The target is DNA polymerase III subunit chi from an Acidobacteriota bacterium.

Target sequence: MSSCIFHDTGAERRDPCLFGIVESALSRRERVLIYADGEARAADIDRMLWVLKQESFLPHRVMREEDRDAEIPVAIVTVEINPAQAGILIADGHCGLDFAVRFRVIHEFVTRTSPGVHQACRERYRAYRSRQVAVEHLREG

Starting binder: MKKKEPFTPEDLREIMEILRELGIPADPERPSFSQASRLPASAQRVLARAIREGGYTKAQIKEELREALR

Backbone model:
Amino acid sequence: MSSCIFHDTGAERRDPCLFGIVESALSRRERVLIYADGEARAADIDRMLWVLKQESFLPHRVMREEDRDAEIPVAIVTVEINPAQAGILIADGHCGLDFAVRFRVIHEFVTRTSPGVHQACRERYRAYRSRQVAVEHLREG
Amino acid sequence: MKKKEPFTPEDLREIMEILRELGIPADPERPSFSQASRLPASAQRVLARAIREGGYTKAQIKEELREALR
Repeated sequence: MSSCIFHDTGAERRDPCLFGIVESALSRRERVLIYADGEARAADIDRMLWVLKQESFLPHRVMREEDRDAEIPVAIVTVEINPAQAGILIADGHCGLDFAVRFRVIHEFVTRTSPGVHQACRERYRAYRSRQVAVEHLREG
Repeated sequence: MKKKEPFTPEDLREIMEILRELGIPADPERPSFSQASRLPASAQRVLARAIREGGYTKAQIKEELREALR
């Protein structure tokens, strides 16, 4: 049974929250898939994982359909594939729910930049609940 | 936060030159982290250590990468 956590952060704390989730997962030797909305965002996450990490380095790669490397613990994708065979999904972009529920743990983000964006987050929250996914909402300021 | 900012554009270009000297596809004229991320995890760790600790010569990085890629 999948579980989903909606992280309710401010814009400035969103990326630190994302990287904290990755670091925590790797400390438990769990593999992570980051679904990014577009190539520019995937490249930005890739770069930040090189330059922003303070405590431990998190080996990672932006992966495509042809990539299959279970030795890389963090995969960044822009399509609905899981080449790292990760059990943890970070939905930085909004992937399809059928894809998301294949993961044991799903991390979503609440964004309040506009009513339309916030409504899309609320709709995803309801969709997970309608699929009987255990959903938690973490308000982080 | 006591963070050393190790990556200048010049530093990234130098890493791309090292990769090219080792026969790995890399473009020092258009350097990118995506090229470093194509390396196996062991080689990525060598680069990350060199970047974050500093004080490594080009020759030292090259030798450690060569060993990590064996």

All structures and binding outcomes here were predicted computationally, and none was measured in an experiment.

In the first round, Phe33Tyr yielded a binder predicted to grip the target far less firmly than the starting design. Phe33, in the binder's second helix, had rested against the target's Arg47, Trp50 and Val51. Tyrosine adds only a hydroxyl, yet the variant could not be placed reliably on the target, leaving the cause unclear.

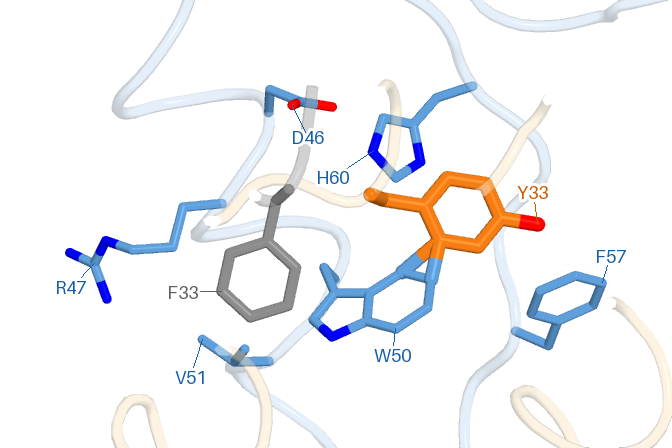
Phe33Tyr near the target's Arg47, Trp50 and Val51, with the old side chain in gray, the new one in orange and target residues in blue. The close-ups each come from a single predicted structure, whose polar contacts are dashed; the text goes by what most predictions agree on, which may be fewer bonds.

For Arg52Ala, the computed verdict was a badly impaired binder. From the binder's third helix, Arg52 had hydrogen-bonded to the backbone of target residues Leu49 and Trp50 and leaned on Phe57. Alanine has neither the reach nor the side-chain donors for that, which may be why no dependable complex emerged.

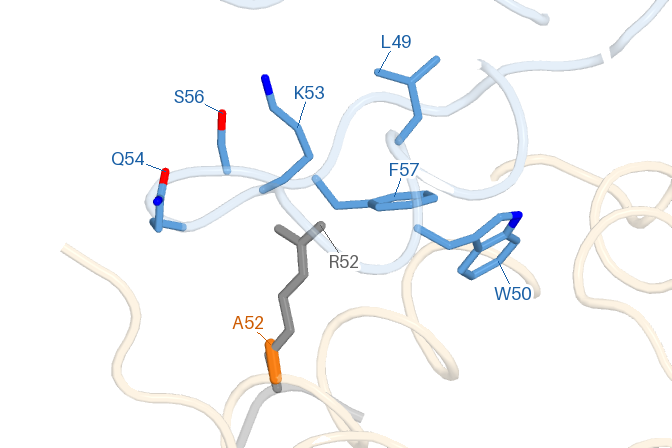
Arg52Ala, overlaid on the earlier pose, near the target's Leu49, Trp50 and Phe57.

The modelled grip of the Leu47Pro variant loosened sharply. Leu47, also in the third helix, had lain against the target's Trp50. Proline lacks the backbone NH that a helix relies on, so it probably disturbed the helix as well as that contact. The binding mode became uncertain.

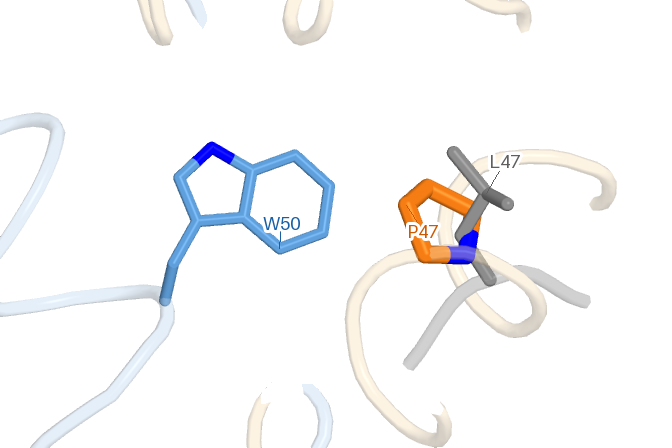
Leu47Pro beside the target's Trp50.

When the binder took on Gln44Phe, its predicted engagement was severely impaired. This third-helix glutamine had touched the target's Trp50, Phe57 and Pro59 while hydrogen-bonding to the backbone of His60. No trustworthy arrangement was found with phenylalanine, plausibly because the ring is bulkier and cannot supply that bond.

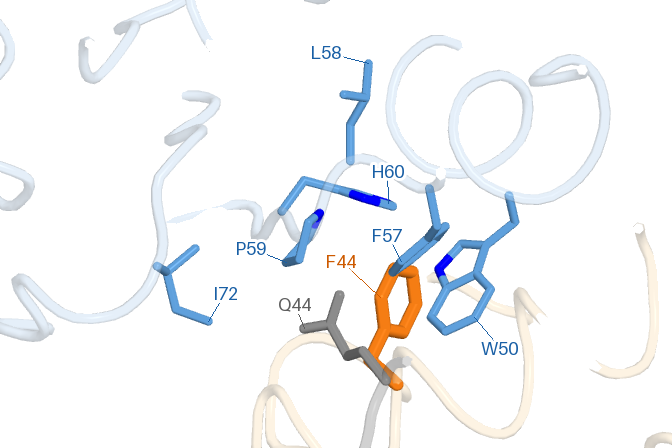
Gln44Phe, overlaid on the earlier pose, among the target's Trp50, Phe57, Pro59 and His60.

Predicted binding after Ala36Met was stronger. Both residues met the target's Trp50 from the second helix, but methionine's long, flexible side chain can probably cover more of the indole ring. The binder's Phe7 also reached Trp50, while its Ile51 lost that contact. Its Arg52 gave up the target's Leu49 and Phe57 and touched Gln54. This variant became the running best.

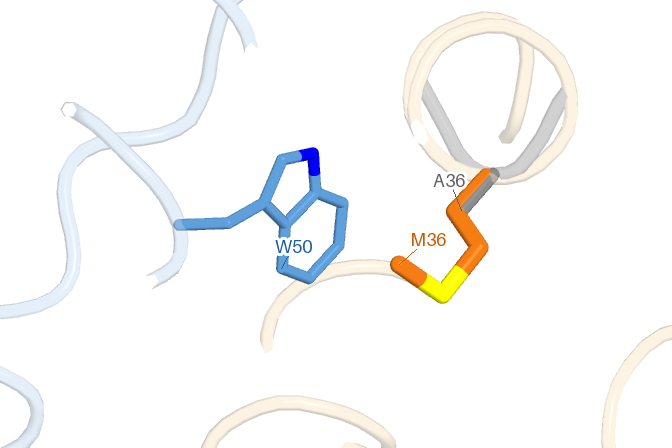
Ala36Met beside the target's Trp50.

Lys4Tyr gave a binder expected to hold the target less firmly than the running best. Lys4, in the binder's N-terminal loop, had no consistent partner, whereas tyrosine settled against the target's Gln54. That added contact did not explain the decline, and the lysine stayed.

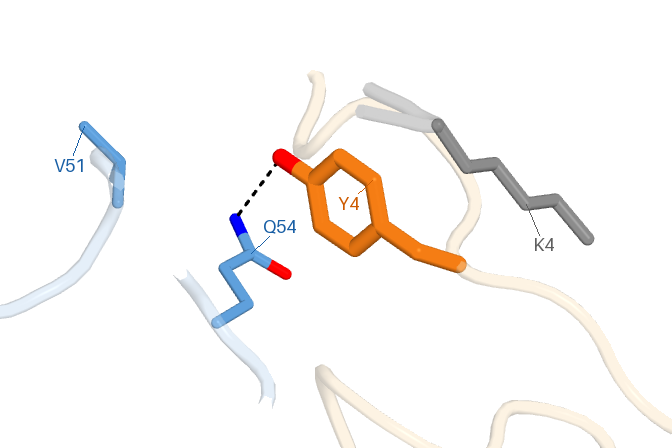
Lys4Tyr near the target's Val51 and Gln54, with the old binder overlaid on the new pose.

The computed verdict on Ile51Met was an improved binder. Neither side chain at this third-helix position made lasting contact with the target, and the binder's Arg52 lost its contact with the target's Gln54, so the interface offered no explanation. Methionine may simply suit the helix better than beta-branched isoleucine. The change was carried forward alongside Met36.

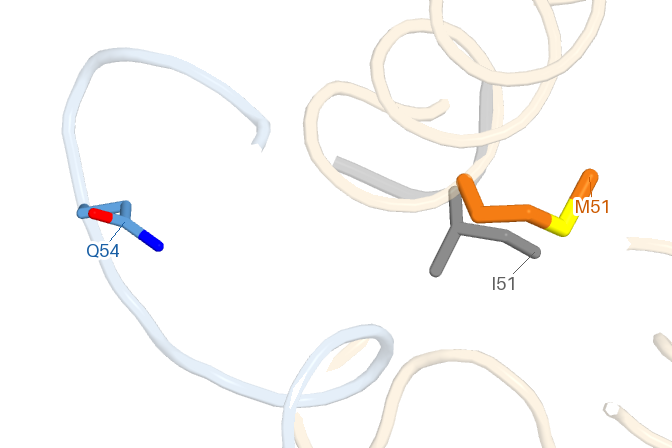
Ile51Met near the target's Gln54.

With Ser37Val, the predicted grip slackened greatly. Ser37, in the second helix, had hydrogen-bonded to the target's Asp46 and Trp50 and made a backbone hydrogen bond with Arg61. Valine puts a branched, nonpolar group where a small hydroxyl had been, a likely reason that the model could not settle on a complex.

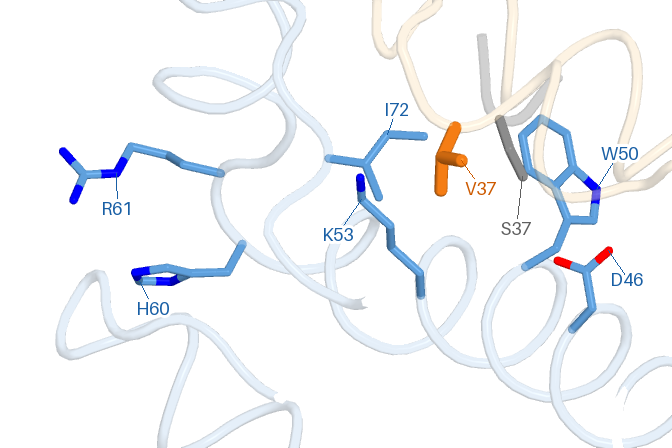
Ser37Val among the target's Asp46, Trp50, His60 and Arg61.

Once the binder carried Ala41Ile, its modelled engagement was enhanced. Alanine, early in the third helix, had reached only the target's Pro59. Isoleucine spanned Phe57, Pro59, Glu71 and Ile72, apparently filling out a largely hydrophobic patch. The binder's Arg45 also met the target's Phe57, and its Arg52 gained contact and a backbone hydrogen bond with Gln54, though its Leu47 left Trp50. Ile41 joined both methionines in the running best.

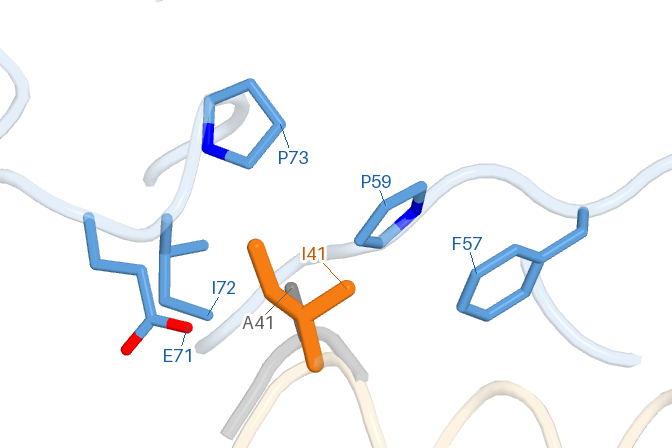
Ala41Ile near the target's Phe57, Pro59, Glu71 and Ile72.

Computed binding after Phe33Tyr, now made on this background, was about the same. Tyrosine kept phenylalanine's contacts with the target's Arg47, Trp50 and Val51. The binder's Phe7 lost its hold on Trp50 and Val51, offset perhaps by its Met51 and Pro6 meeting those residues, respectively. Given the first round, tolerance for the hydroxyl seemed to depend on the rest of the binder. Phe33 was retained.

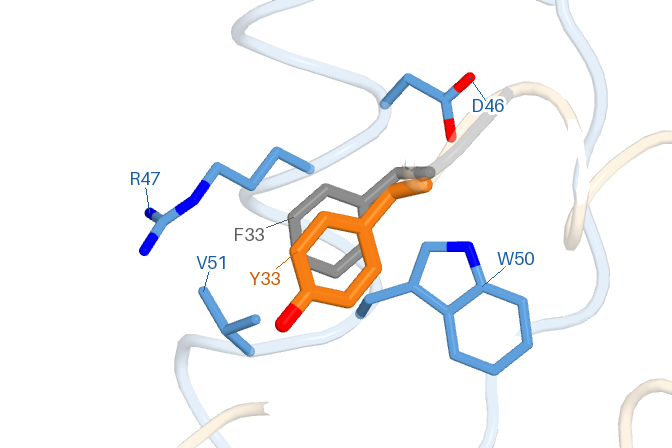
Phe33Tyr beside the target's Arg47, Trp50 and Val51.

Ser34Leu produced a binder predicted to grip much less firmly than the running best. This second-helix serine had only grazed the target's Asp46. Leucine touched Ala43, Asp46 and Val62 and made a backbone hydrogen bond with Asp46. However, the binder's Ser37 and Arg38 lost hydrogen bonds to the target's Arg61 and Val62, respectively, suggesting that the extra bulk pushed them off that strand.

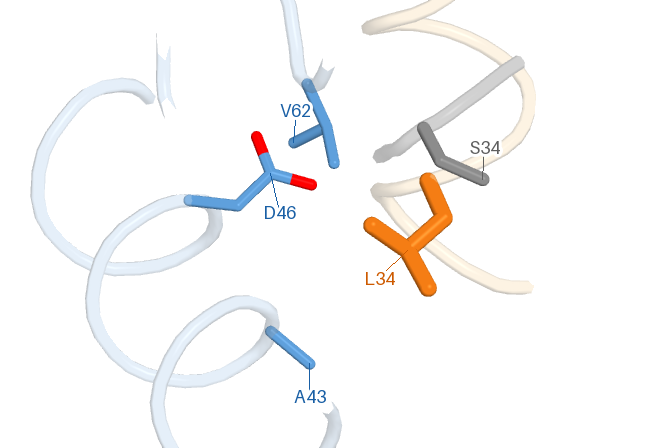
Ser34Leu near the target's Ala43, Asp46 and Val62.

For Leu39Phe, the modelled verdict was a greatly impaired binder. This position, in the loop between the second and third helices, kept its backbone hydrogen bond with the target's Arg61. Elsewhere, the binder's Met51 reached the target's Trp50, but its Phe7 left Trp50 and Val51, and its Gln44 lost the bond to His60. The ring may have upset the binder's own packing.

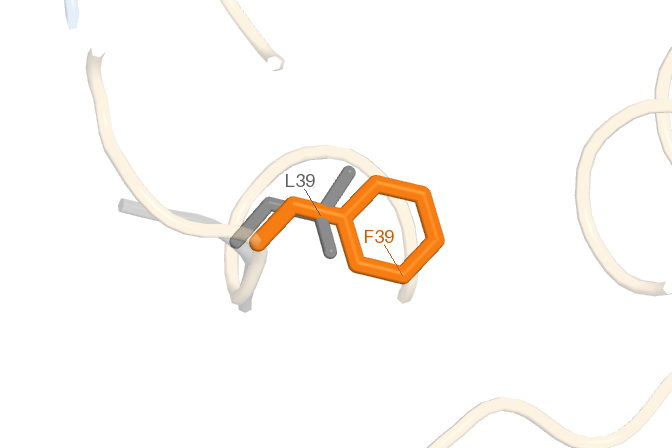
Leu39Phe, with no target residue close enough to be drawn.

The predicted hold of the Ser37Phe variant loosened drastically. In the running best, this serine hydrogen-bonded to the target's Asp46, Trp50 and His60, besides its backbone bond with Arg61. As with valine, no credible complex was obtained. Both replacements were larger and lacked the hydroxyl, so crowding, lost hydrogen bonds or both could have been responsible.

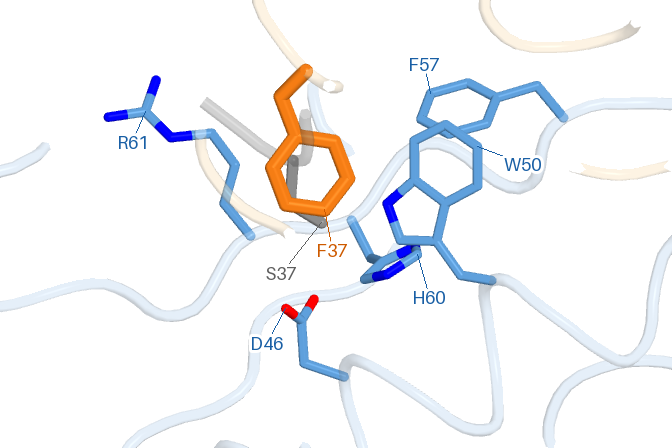
Ser37Phe among the target's Asp46, Trp50, His60 and Arg61.

When the binder took on Phe33Leu, its expected engagement fell steeply, and its placement became unreliable. Leucine is hydrophobic too, but lacks the flat face that phenylalanine had presented to the target's Arg47, Trp50 and Val51. Since tyrosine was tolerated on this same background, the aromatic ring probably mattered.

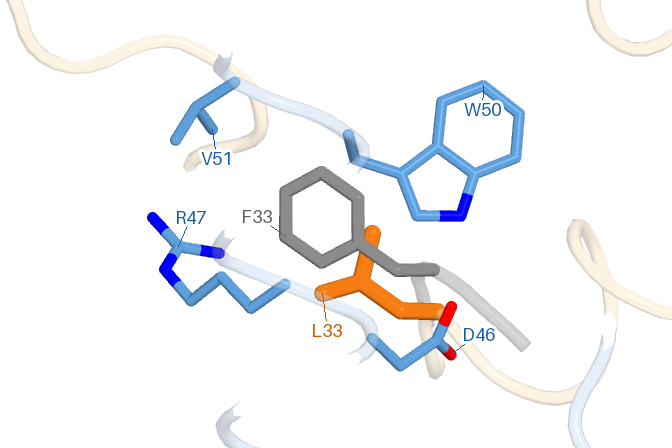
Phe33Leu near the target's Arg47, Trp50 and Val51.

Predicted binding after Arg45Asn was far weaker. The long arginine side chain had stretched from the third helix to the target's Phe57, while asparagine only brushed Phe57 and Pro59. The binder's Arg38 also lost its salt bridge to the target's Asp67 and its hydrogen bond to Val62. New contacts from the binder's Ser34 and Leu47 apparently did not compensate. Asparagine's short reach and poor helix propensity may both have contributed.

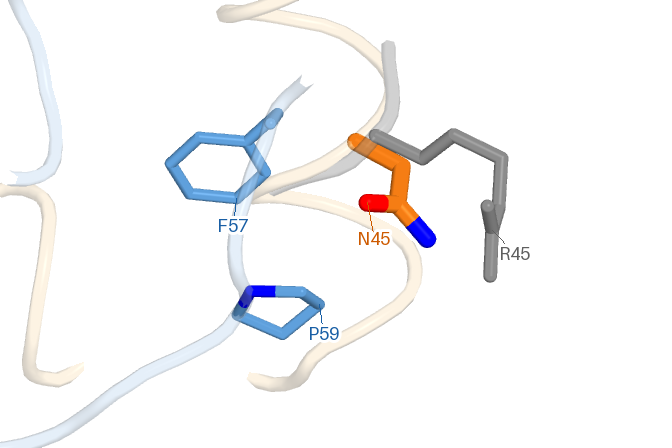
Arg45Asn near the target's Phe57 and Pro59.

Ser34Phe yielded a binder modelled to grip far less firmly than the running best. Where serine had skimmed the target's Asp46, the ring lay against Val62 and Arg64. The binder's Ile41 and Arg52 picked up contacts, but its Ser37 and Arg38 lost the same strand hydrogen bonds as with Leu34. Two different large side chains thus pointed to a crowding problem.

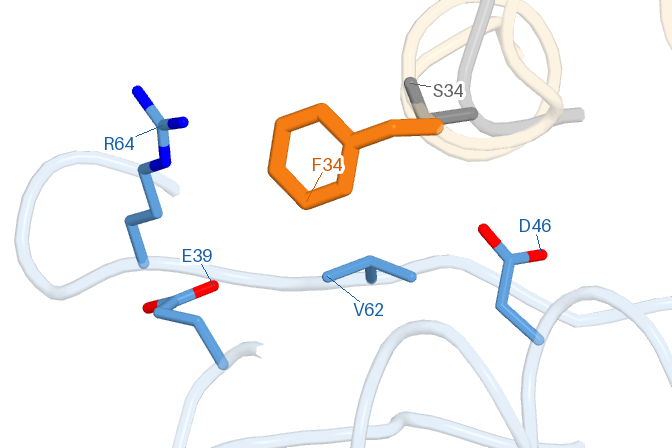
Ser34Phe near the target's Asp46, Val62 and Arg64.

The best design overall was Ala36Met/Ala41Ile/Ile51Met, with a confidently modelled interface and far better predicted binding than the start.

Final binder: MKKKEPFTPEDLREIMEILRELGIPADPERPSFSQMSRLPISAQRVLARAMREGGYTKAQIKEELREALR

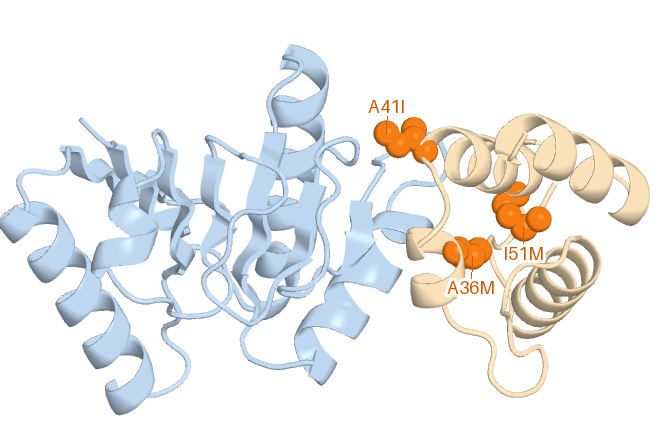
The final complex, with the target in pale blue, the binder in pale orange and the side chains that differ from the start as orange spheres.

The predictions favor a binder that covers two largely hydrophobic patches on this target. Around the target's Trp50 and Val51, they favor an aromatic ring at binder position 33, most safely phenylalanine, and methionine at 36, with Phe7 alongside. Around the target's Phe57 and Pro59, they favor isoleucine at binder position 41 and the long arginine at 45.

Polar contacts appear just as important. The binder's small Ser37 bonds to the target's Asp46, Trp50 and His60, and binder residues 37 to 39 make backbone hydrogen bonds with Arg61. The binder's Arg38 reaches the target's Val62 and Asp67, its Gln44 bonds to the His60 backbone, and its Arg52 meets Gln54 and Glu55. Methionine is preferred at binder position 51 despite having no steady contact.

The predictions argue against bulk at binder positions 34 and 37, aromatic replacements at 4, 39 and 44, shortening Arg45 or Arg52, and proline within the third helix. New contacts seem a poor trade when they cost hydrogen bonds to the target's strand from His60 to Val62.